Design review of a nanobody against bacterial L-rhamnose mutarotase

The binder covers a highly charged helical face of L-rhamnose mutarotase, along with a short stretch of strand and nearby loop residues. Structures and effects on binding both come from a computer model, and neither is measured.

Target sequence: MKSMSPVGSVLKLRPNCYEEYKRRHDGLWPELADLMRENGINMVIYRFEDFIFCYGTAPSDEMWERVNRHSISQRWNEYMKDVLETDKEGKLIVHRLNQAFCFGDFP

Starting nanobody (VHH): QVQLVESGGGLVQSGDSLRLSCTASGRLYSGIVMGWYRQAPGKRRELVADILSDGLTNYADSVKGRFTISRDNTKDTVYLQMNSLKPEDTAVYYCNADSFAYGLDYWGKGTQVTVSS

In silico complex, binder last:
Amino acid sequence: MKSMSPVGSVLKLRPNCYEEYKRRHDGLWPELADLMRENGINMVIYRFEDFIFCYGTAPSDEMWERVNRHSISQRWNEYMKDVLETDKEGKLIVHRLNQAFCFGDFP
Amino acid sequence: QVQLVESGGGLVQSGDSLRLSCTASGRLYSGIVMGWYRQAPGKRRELVADILSDGLTNYADSVKGRFTISRDNTKDTVYLQMNSLKPEDTAVYYCNADSFAYGLDYWGKGTQVTVSS
Repeated sequence: MKSMSPVGSVLKLRPNCYEEYKRRHDGLWPELADLMRENGINMVIYRFEDFIFCYGTAPSDEMWERVNRHSISQRWNEYMKDVLETDKEGKLIVHRLNQAFCFGDFP
Repeated sequence: QVQLVESGGGLVQSGDSLRLSCTASGRLYSGIVMGWYRQAPGKRRELVADILSDGLTNYADSVKGRFTISRDNTKDTVYLQMNSLKPEDTAVYYCNADSFAYGLDYWGKGTQVTVSS
């Protein structure tokens, strides 16, 4: 049976940036929302302290690659760099999570 | 583990062509994105072109119409045909293989391309 492709990740907010982070997501760019919708992306984001936990699913691994490489996604990532931690080369620090357990209808 | 090995760099004159190639020394995820980045002295590393496993391509504006990226999935190899080279194309060119779905990010050691006027 073909299942969805899950991705779990953690990012860290820059100090005192959660309200701005949330404001930007509440106003998600329509073009980015359309890209995600057209490619079957589901996503939920939770916060704990300065950590941002993202869980998302796509119909396939290839759909993740298409969405991630799209120019609007790259522009969004660039836009978010002043509220999320970056490494010394200015790249967003994204910690990919291993799935420890899954129960129910989640992939 | 996986090593990316570039070849084809060198010193050429303005207007010349070069072809870069990059081969993975191990098995790559079949959906991996392969591409080329470049870094000139004193500048940040920038995307030149990338290509998905299904052949979909993306190019930096500065190289559109002059550079062509292609890949051979059976050999885990990516190519960059660079035509009409200009002095501003002078940089170290790095091969990259990347996957968002699996959190993979492999880089080659780079190959120097120098374009004299």

Numbering is sequential along each chain, with no antibody scheme applied. The target's helical face presents acidic Asp61, Glu62 and Glu65, basic Arg66 and Arg69, and uncharged Trp64 and Asn68. Ser5, Pro6 and Val7 lie on the strand, and Lys91 and Arg96 in loops. Every mutation is made in the binder and compared with the reference, the best design so far.

1. Asp98→Gly/Ala101→Lys, both in CDR3, is predicted to be helpful. Asp98 sits near the target's Glu65 in the starting design, so glycine plausibly relieves a repulsion. Lys101 reaches further than alanine, hydrogen bonding to the backbone of target Pro6 and lying against Val7 and Asp61. The pose shifts, and the binder's Asp50 trades target Arg69 for Arg66 as its salt-bridge partner. The mutations cannot be credited separately, and both enter the reference.

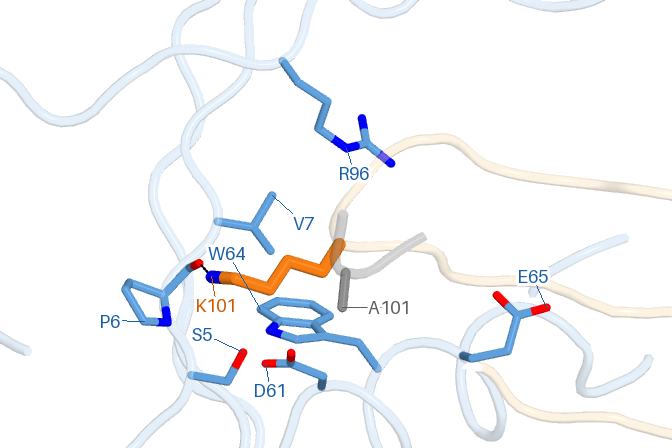
Ala101→Lys near target Pro6, Val7 and Asp61, with the old side chain in gray, the new one in orange and target residues in blue. These views use one predicted model apiece and draw its polar contacts as dashes; the description keeps to bonds found in a majority of the models.

2. Gly98→Arg leaves computed binding about level. Like glycine, arginine only grazes the target's Glu65 and Arg69, and it forms no salt bridge with the glutamate. Contacts around CDR2 rearrange without net benefit, and Gly98 stays.

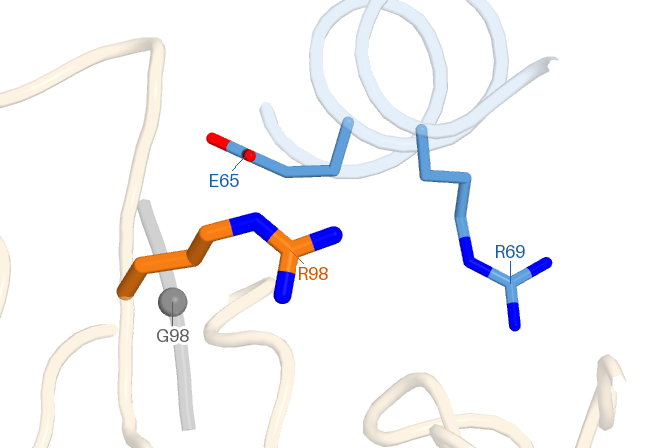
Gly98→Arg with target Glu65 and Arg69.

3. Ile51→Val/Tyr102→Trp is predicted to be harmless, though no improvement. In CDR2, Val51 loses isoleucine's faint contact with target Arg66, while in CDR3 Trp102 remains as marginal to target Asp61 and Arg96 as tyrosine. The pose moves, but both side chains are peripheral, which may explain the tolerance. Neither is kept.

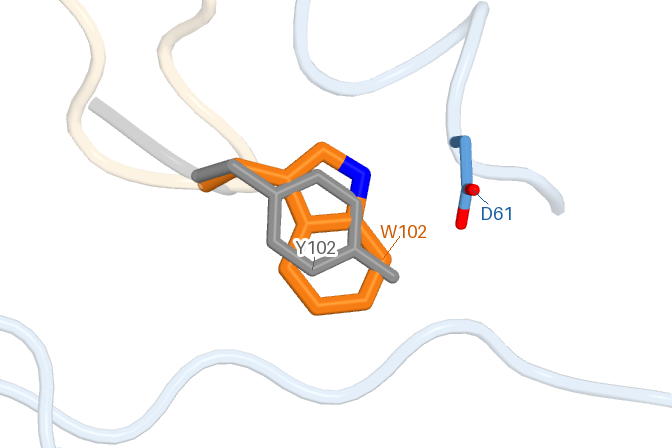
Tyr102→Trp with target Asp61.

4. With Ser99→Lys in CDR3, computed binding holds steady. Serine only brushes the target's Glu65, whereas lysine forms a salt bridge with Asp61. However, the binder's Val33 and Ser53 lose contact with target Glu62, and its Arg44 comes near target Arg75. These costs may cancel the new charge pair, and the reference is unchanged.

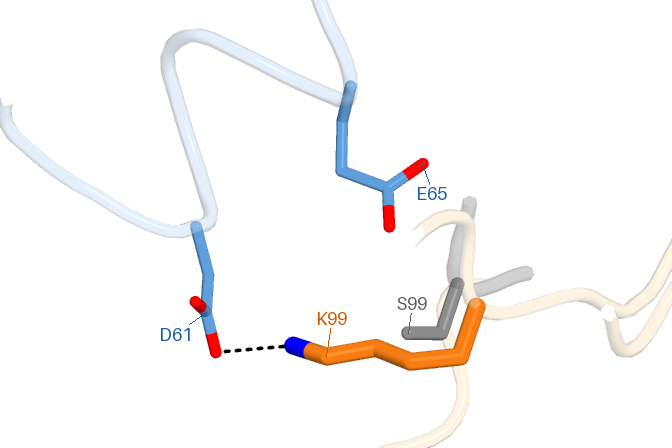
Ser99→Lys with target Asp61 and Glu65.

5. Asp50→Gly in CDR2 is predicted to diminish binding. The salt bridge to target Arg66 disappears, and glycine makes no lasting contact. The pose shifts, and several binder contacts with target Glu62 are lost. The binder's Asp54 picks up Arg66, but this apparently cannot replace an acid at position 50, so Asp50 is retained.

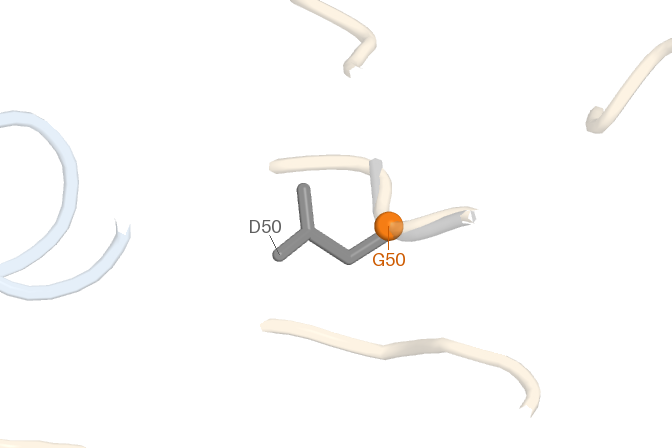
Asp50→Gly, with the old binder laid onto the new pose and no target residue near enough to draw.

6. Asn58→Asp in CDR2 is predicted to boost binding. Both residues are at the fringe of the target's Arg66, so direct contacts do not explain the gain. A negative charge near the target's arginines may attract them at longer range. Asp58 joins the reference.

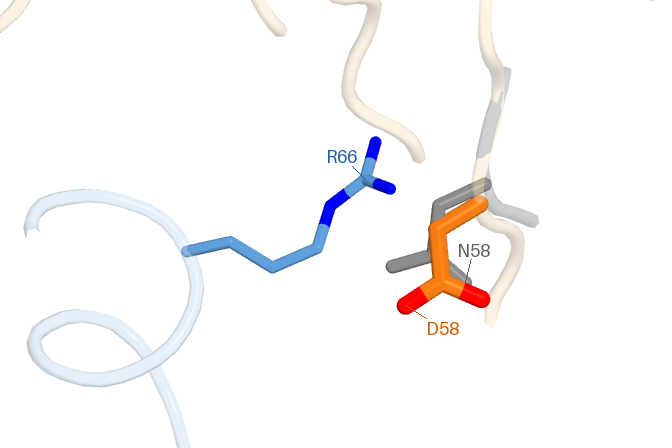
Asn58→Asp with target Arg66.

7. Asp50→Glu/Tyr102→Gly sends computed binding sharply down. In this reference Asp50 pairs with both target Arg66 and Arg69, whereas the longer glutamate pairs only with Arg69. Gly102 gives up a slight contact with target Asp61 and may make CDR3 more flexible. Either change could be responsible, and both are dropped.

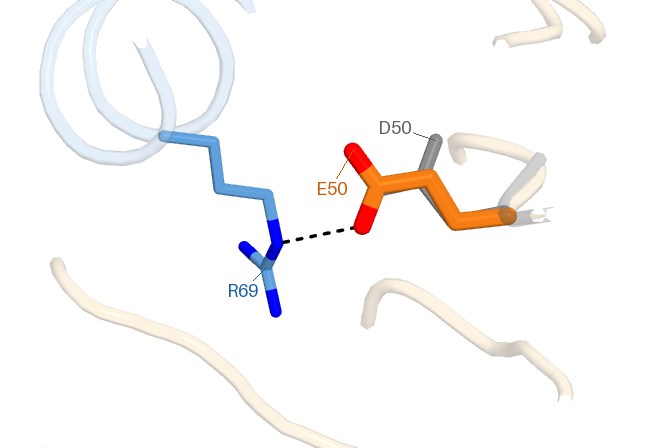
Asp50→Glu with target Arg69, the old binder laid onto the new pose.

8. Ser99→Gly is predicted to be very harmful. Both residues make only a glancing contact with target Glu65, and the binder's Tyr29 loses its hydrogen bond to target Asp61. That seems little for so large an effect. Since lysine is tolerated here, glycine may loosen a loop that needs a side chain to hold its shape. Ser99 stays.

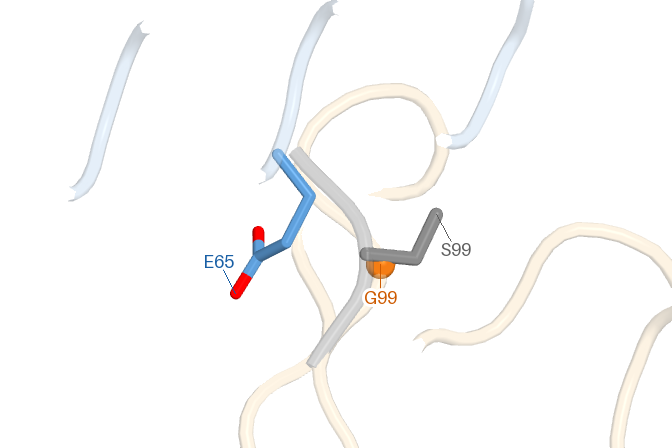
Ser99→Gly with target Glu65.

9. For Asp50→Gln/Ser53→Leu, both in CDR2, computed binding goes down steeply. Neutral glutamine offers a hydrogen bond to target Arg69 in place of the salt bridges to Arg66 and Arg69. Leu53 rests against target Glu62 but loses serine's hydrogen bonds to it. Both changes weaken polar pairing, a likely cause of the decline, and neither is adopted.

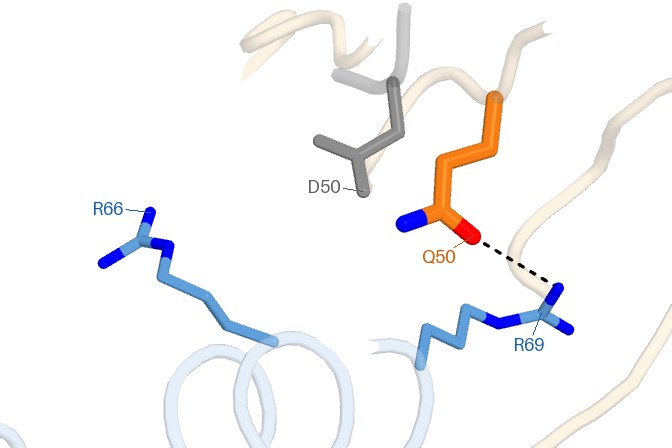
Asp50→Gln with target Arg66 and Arg69.

10. Computed binding goes up with Leu52→Phe in CDR2. Leucine lies against the target's Glu62 and Arg66, while the phenyl ring spans Glu65, Arg66 and Arg69. A flat aromatic face probably suits these long side chains and the arginines' positive charges. The binder's Ser99 gains a hydrogen bond to target Glu65, and its Lys101 one to target Ser5, although Asp50 lets go of target Arg66. Phe52 is carried into the reference.

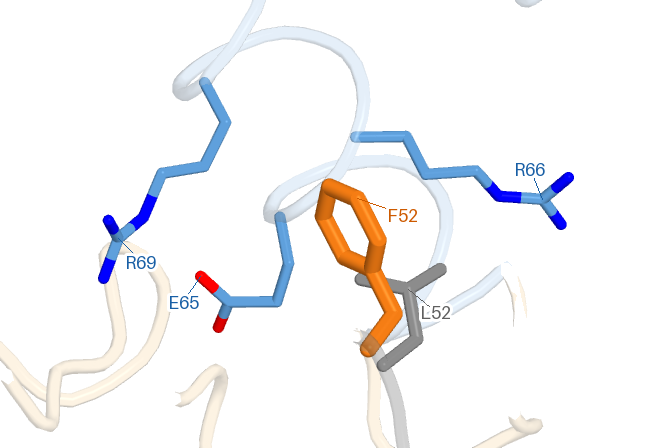
Leu52→Phe with target Glu65, Arg66 and Arg69, the old binder laid onto the new pose.

11. Phe52→Lys/Leu56→Asp is predicted to diminish binding severely. The model cannot place this binder reliably, so its contacts cannot be interpreted. In the reference both CDR2 residues lie against target Arg66. Replacing them with charges removes that nonpolar cover and may put a lysine beside the target's arginines. The pair is discarded.

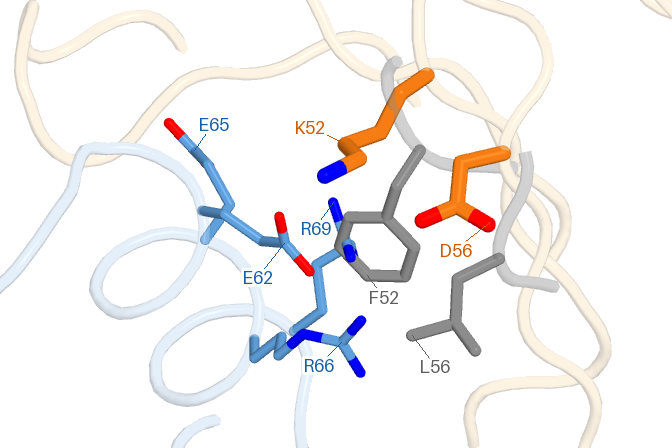
Phe52→Lys/Leu56→Asp with target Glu62, Glu65, Arg66 and Arg69.

12. Phe100→Asp in CDR3 brings a large fall in computed binding. The phenyl ring nestles among the target's Val7, Trp64, Asn68 and Arg96. Aspartate keeps the backbone hydrogen bonds to target Glu65 and Arg96, and adds a hydrogen bond to Asn68 and a salt bridge to Arg96, but no longer reaches Val7 or Trp64. The new polar contacts apparently cannot repay the lost hydrophobic burial, so Phe100 remains.

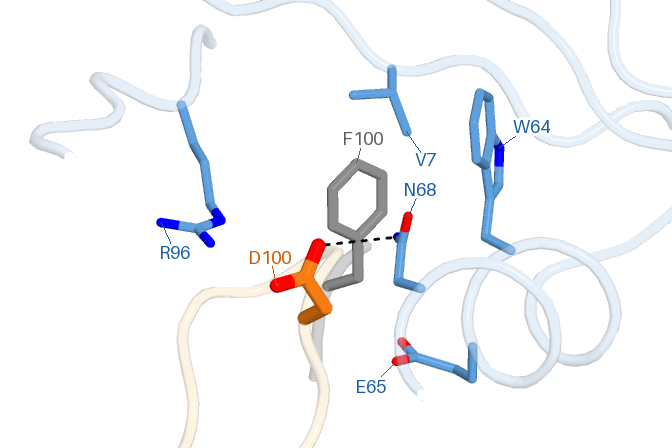
Phe100→Asp with target Val7, Trp64, Asn68 and Arg96.

13. Phe52→Leu/Tyr102→Arg is predicted to be strongly harmful. Leucine returns to the target's Glu62 and Arg66, giving up Glu65 and Arg69, and the binder's Tyr37 and Ser99 lose hydrogen bonds to the target. This largely reverses trial 10. Arg102 only skims target Asp61, and its share of the loss is unclear. The reference stands.

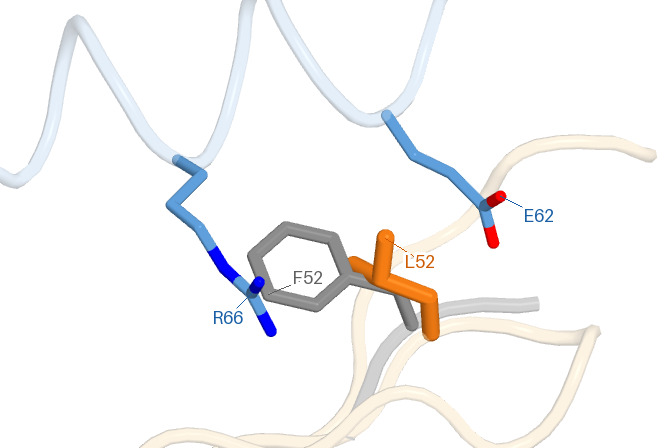
Phe52→Leu with target Glu62 and Arg66, the old binder laid onto the new pose.

14. Asp50→Trp/Ser99→His lowers computed binding by a wide margin. Tryptophan lies against target Arg66 and Arg69 but forms no salt bridge, and the binder's Phe52 loses both arginines, perhaps crowded out. His99 hydrogen bonds to target Asp61 instead of Glu65. The effects are not separable, and neither mutation is kept.

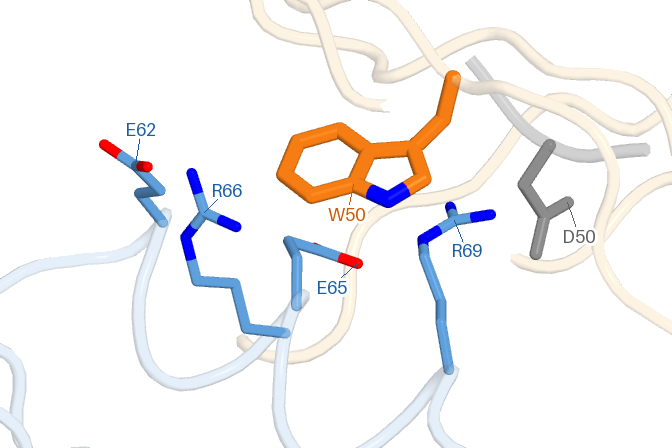
Asp50→Trp with target Glu62, Glu65, Arg66 and Arg69.

15. Gly31→His/Asp105→Tyr is predicted to diminish binding greatly. His31, in CDR1, has no stable contact where glycine just reaches target Glu65. Tyr105, in CDR3, exchanges the salt bridge to target Lys91 for hydrogen bonds to Glu65 and Asn68. The binder's Tyr37, Asp50 and Phe52 all lose contacts with target Arg69, which may be the larger cost. Both mutations are set aside.

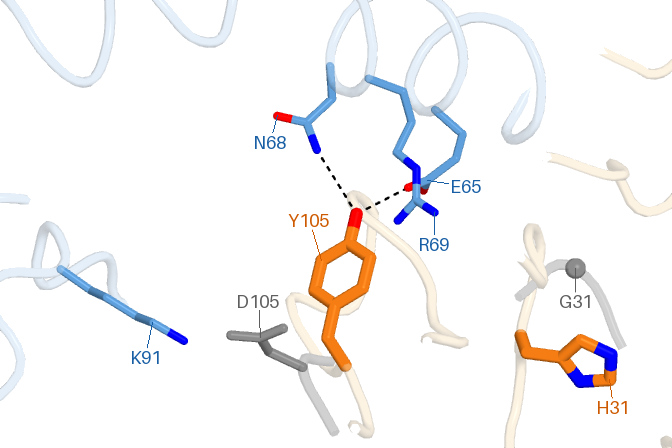
Gly31→His/Asp105→Tyr with target Glu65, Asn68, Arg69 and Lys91.

16. With Asp50→Glu alone, computed binding goes down. The salt bridge to target Arg69 survives, but close packing against it is lost, as are the hydrogen bonds it receives from the binder's Tyr37 and Asn96. The extra methylene appears to disturb this network, so length matters as well as charge. Asp50 stays.

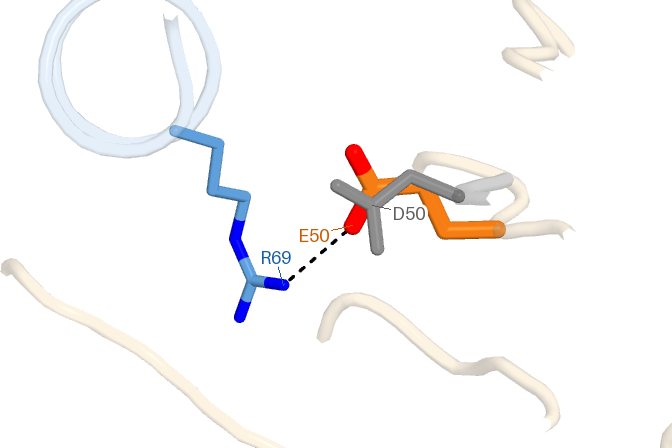
Asp50→Glu with target Arg69.

17. Phe52→Leu/Phe100→Tyr is predicted to be harmful. Leucine again gives up the target's Glu65 and Arg69, and the binder's Asp50 switches from target Arg69 to Arg66. Tyr100 keeps the backbone hydrogen bonds and most of phenylalanine's neighbours, but loses target Val7. Reverting position 52 could account for the drop, so tyrosine's own effect is unresolved. Both phenylalanines remain.

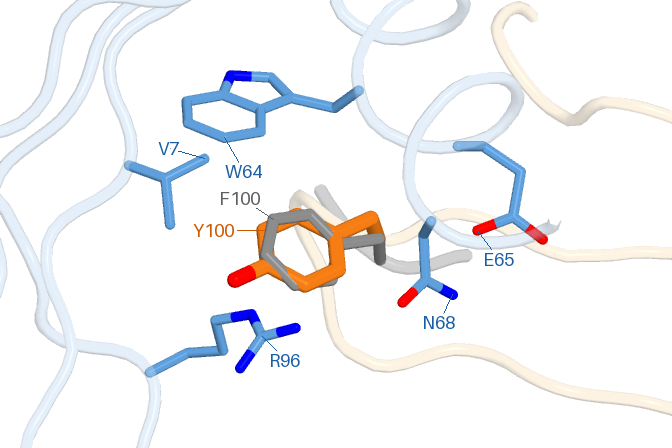
Phe100→Tyr with target Val7, Trp64, Asn68 and Arg96.

18. Asp105→Tyr alone is predicted to diminish binding. The salt bridge to target Lys91 gives way to faint contacts with Lys91 and Arg96, and a new pairing of binder Arg44 with target Glu78 does not compensate. The loss is milder than in trial 15, suggesting that His31 adds harm there. Asp105 is retained.

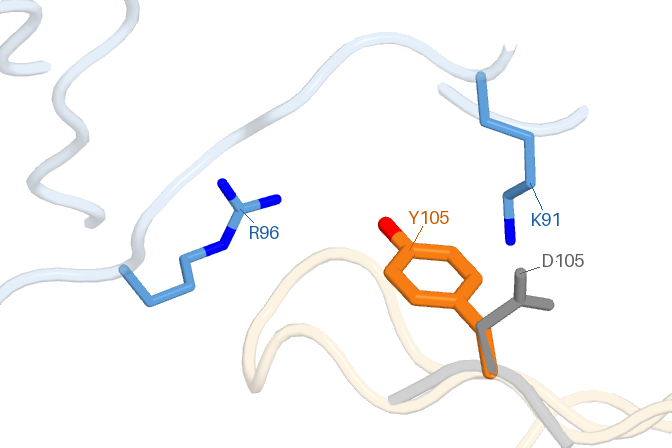
Asp105→Tyr with target Lys91 and Arg96.

The best design is the reference from trial 10, carrying Leu52→Phe/Asn58→Asp/Asp98→Gly/Ala101→Lys. Its predicted binding is far better than that of the starting design, and its interface is modelled with confidence.

Final nanobody: QVQLVESGGGLVQSGDSLRLSCTASGRLYSGIVMGWYRQAPGKRRELVADIFSDGLTDYADSVKGRFTISRDNTKDTVYLQMNSLKPEDTAVYYCNAGSFKYGLDYWGKGTQVTVSS

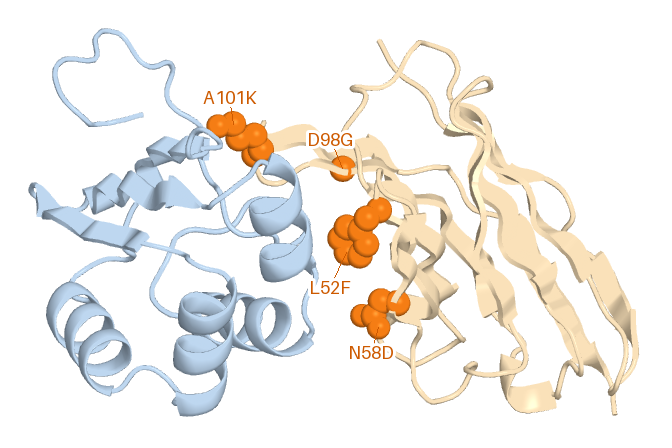
The final complex, with the target in pale blue, the binder in pale orange and the side chains that differ from the start as orange spheres.

The predictions favor a binder that combines aromatic packing with well-placed charges. Around the target's Arg66 and Arg69, they favor a short acid at binder position 50, supported by Tyr37 and Asn96, with phenylalanine at 52 and aspartate nearby at 58. The patch formed by the target's Val7, Trp64, Asn68 and Arg96 suits a hydrophobic ring at binder position 100. In the best model, binder Lys101 links the target's strand to its Asp61, binder Ser99 hydrogen bonds to target Glu65, and binder Asp105 pairs with target Lys91.

The predictions argue against removing or lengthening the binder's acid at 50, placing glycine at 99 or aspartate at 100, trading the acid at 105 for tyrosine, or charging 52 and 56 together. An acid at 98, beside target Glu65, is probably also best avoided. Added salt bridges are not expected to help when they cost packing elsewhere.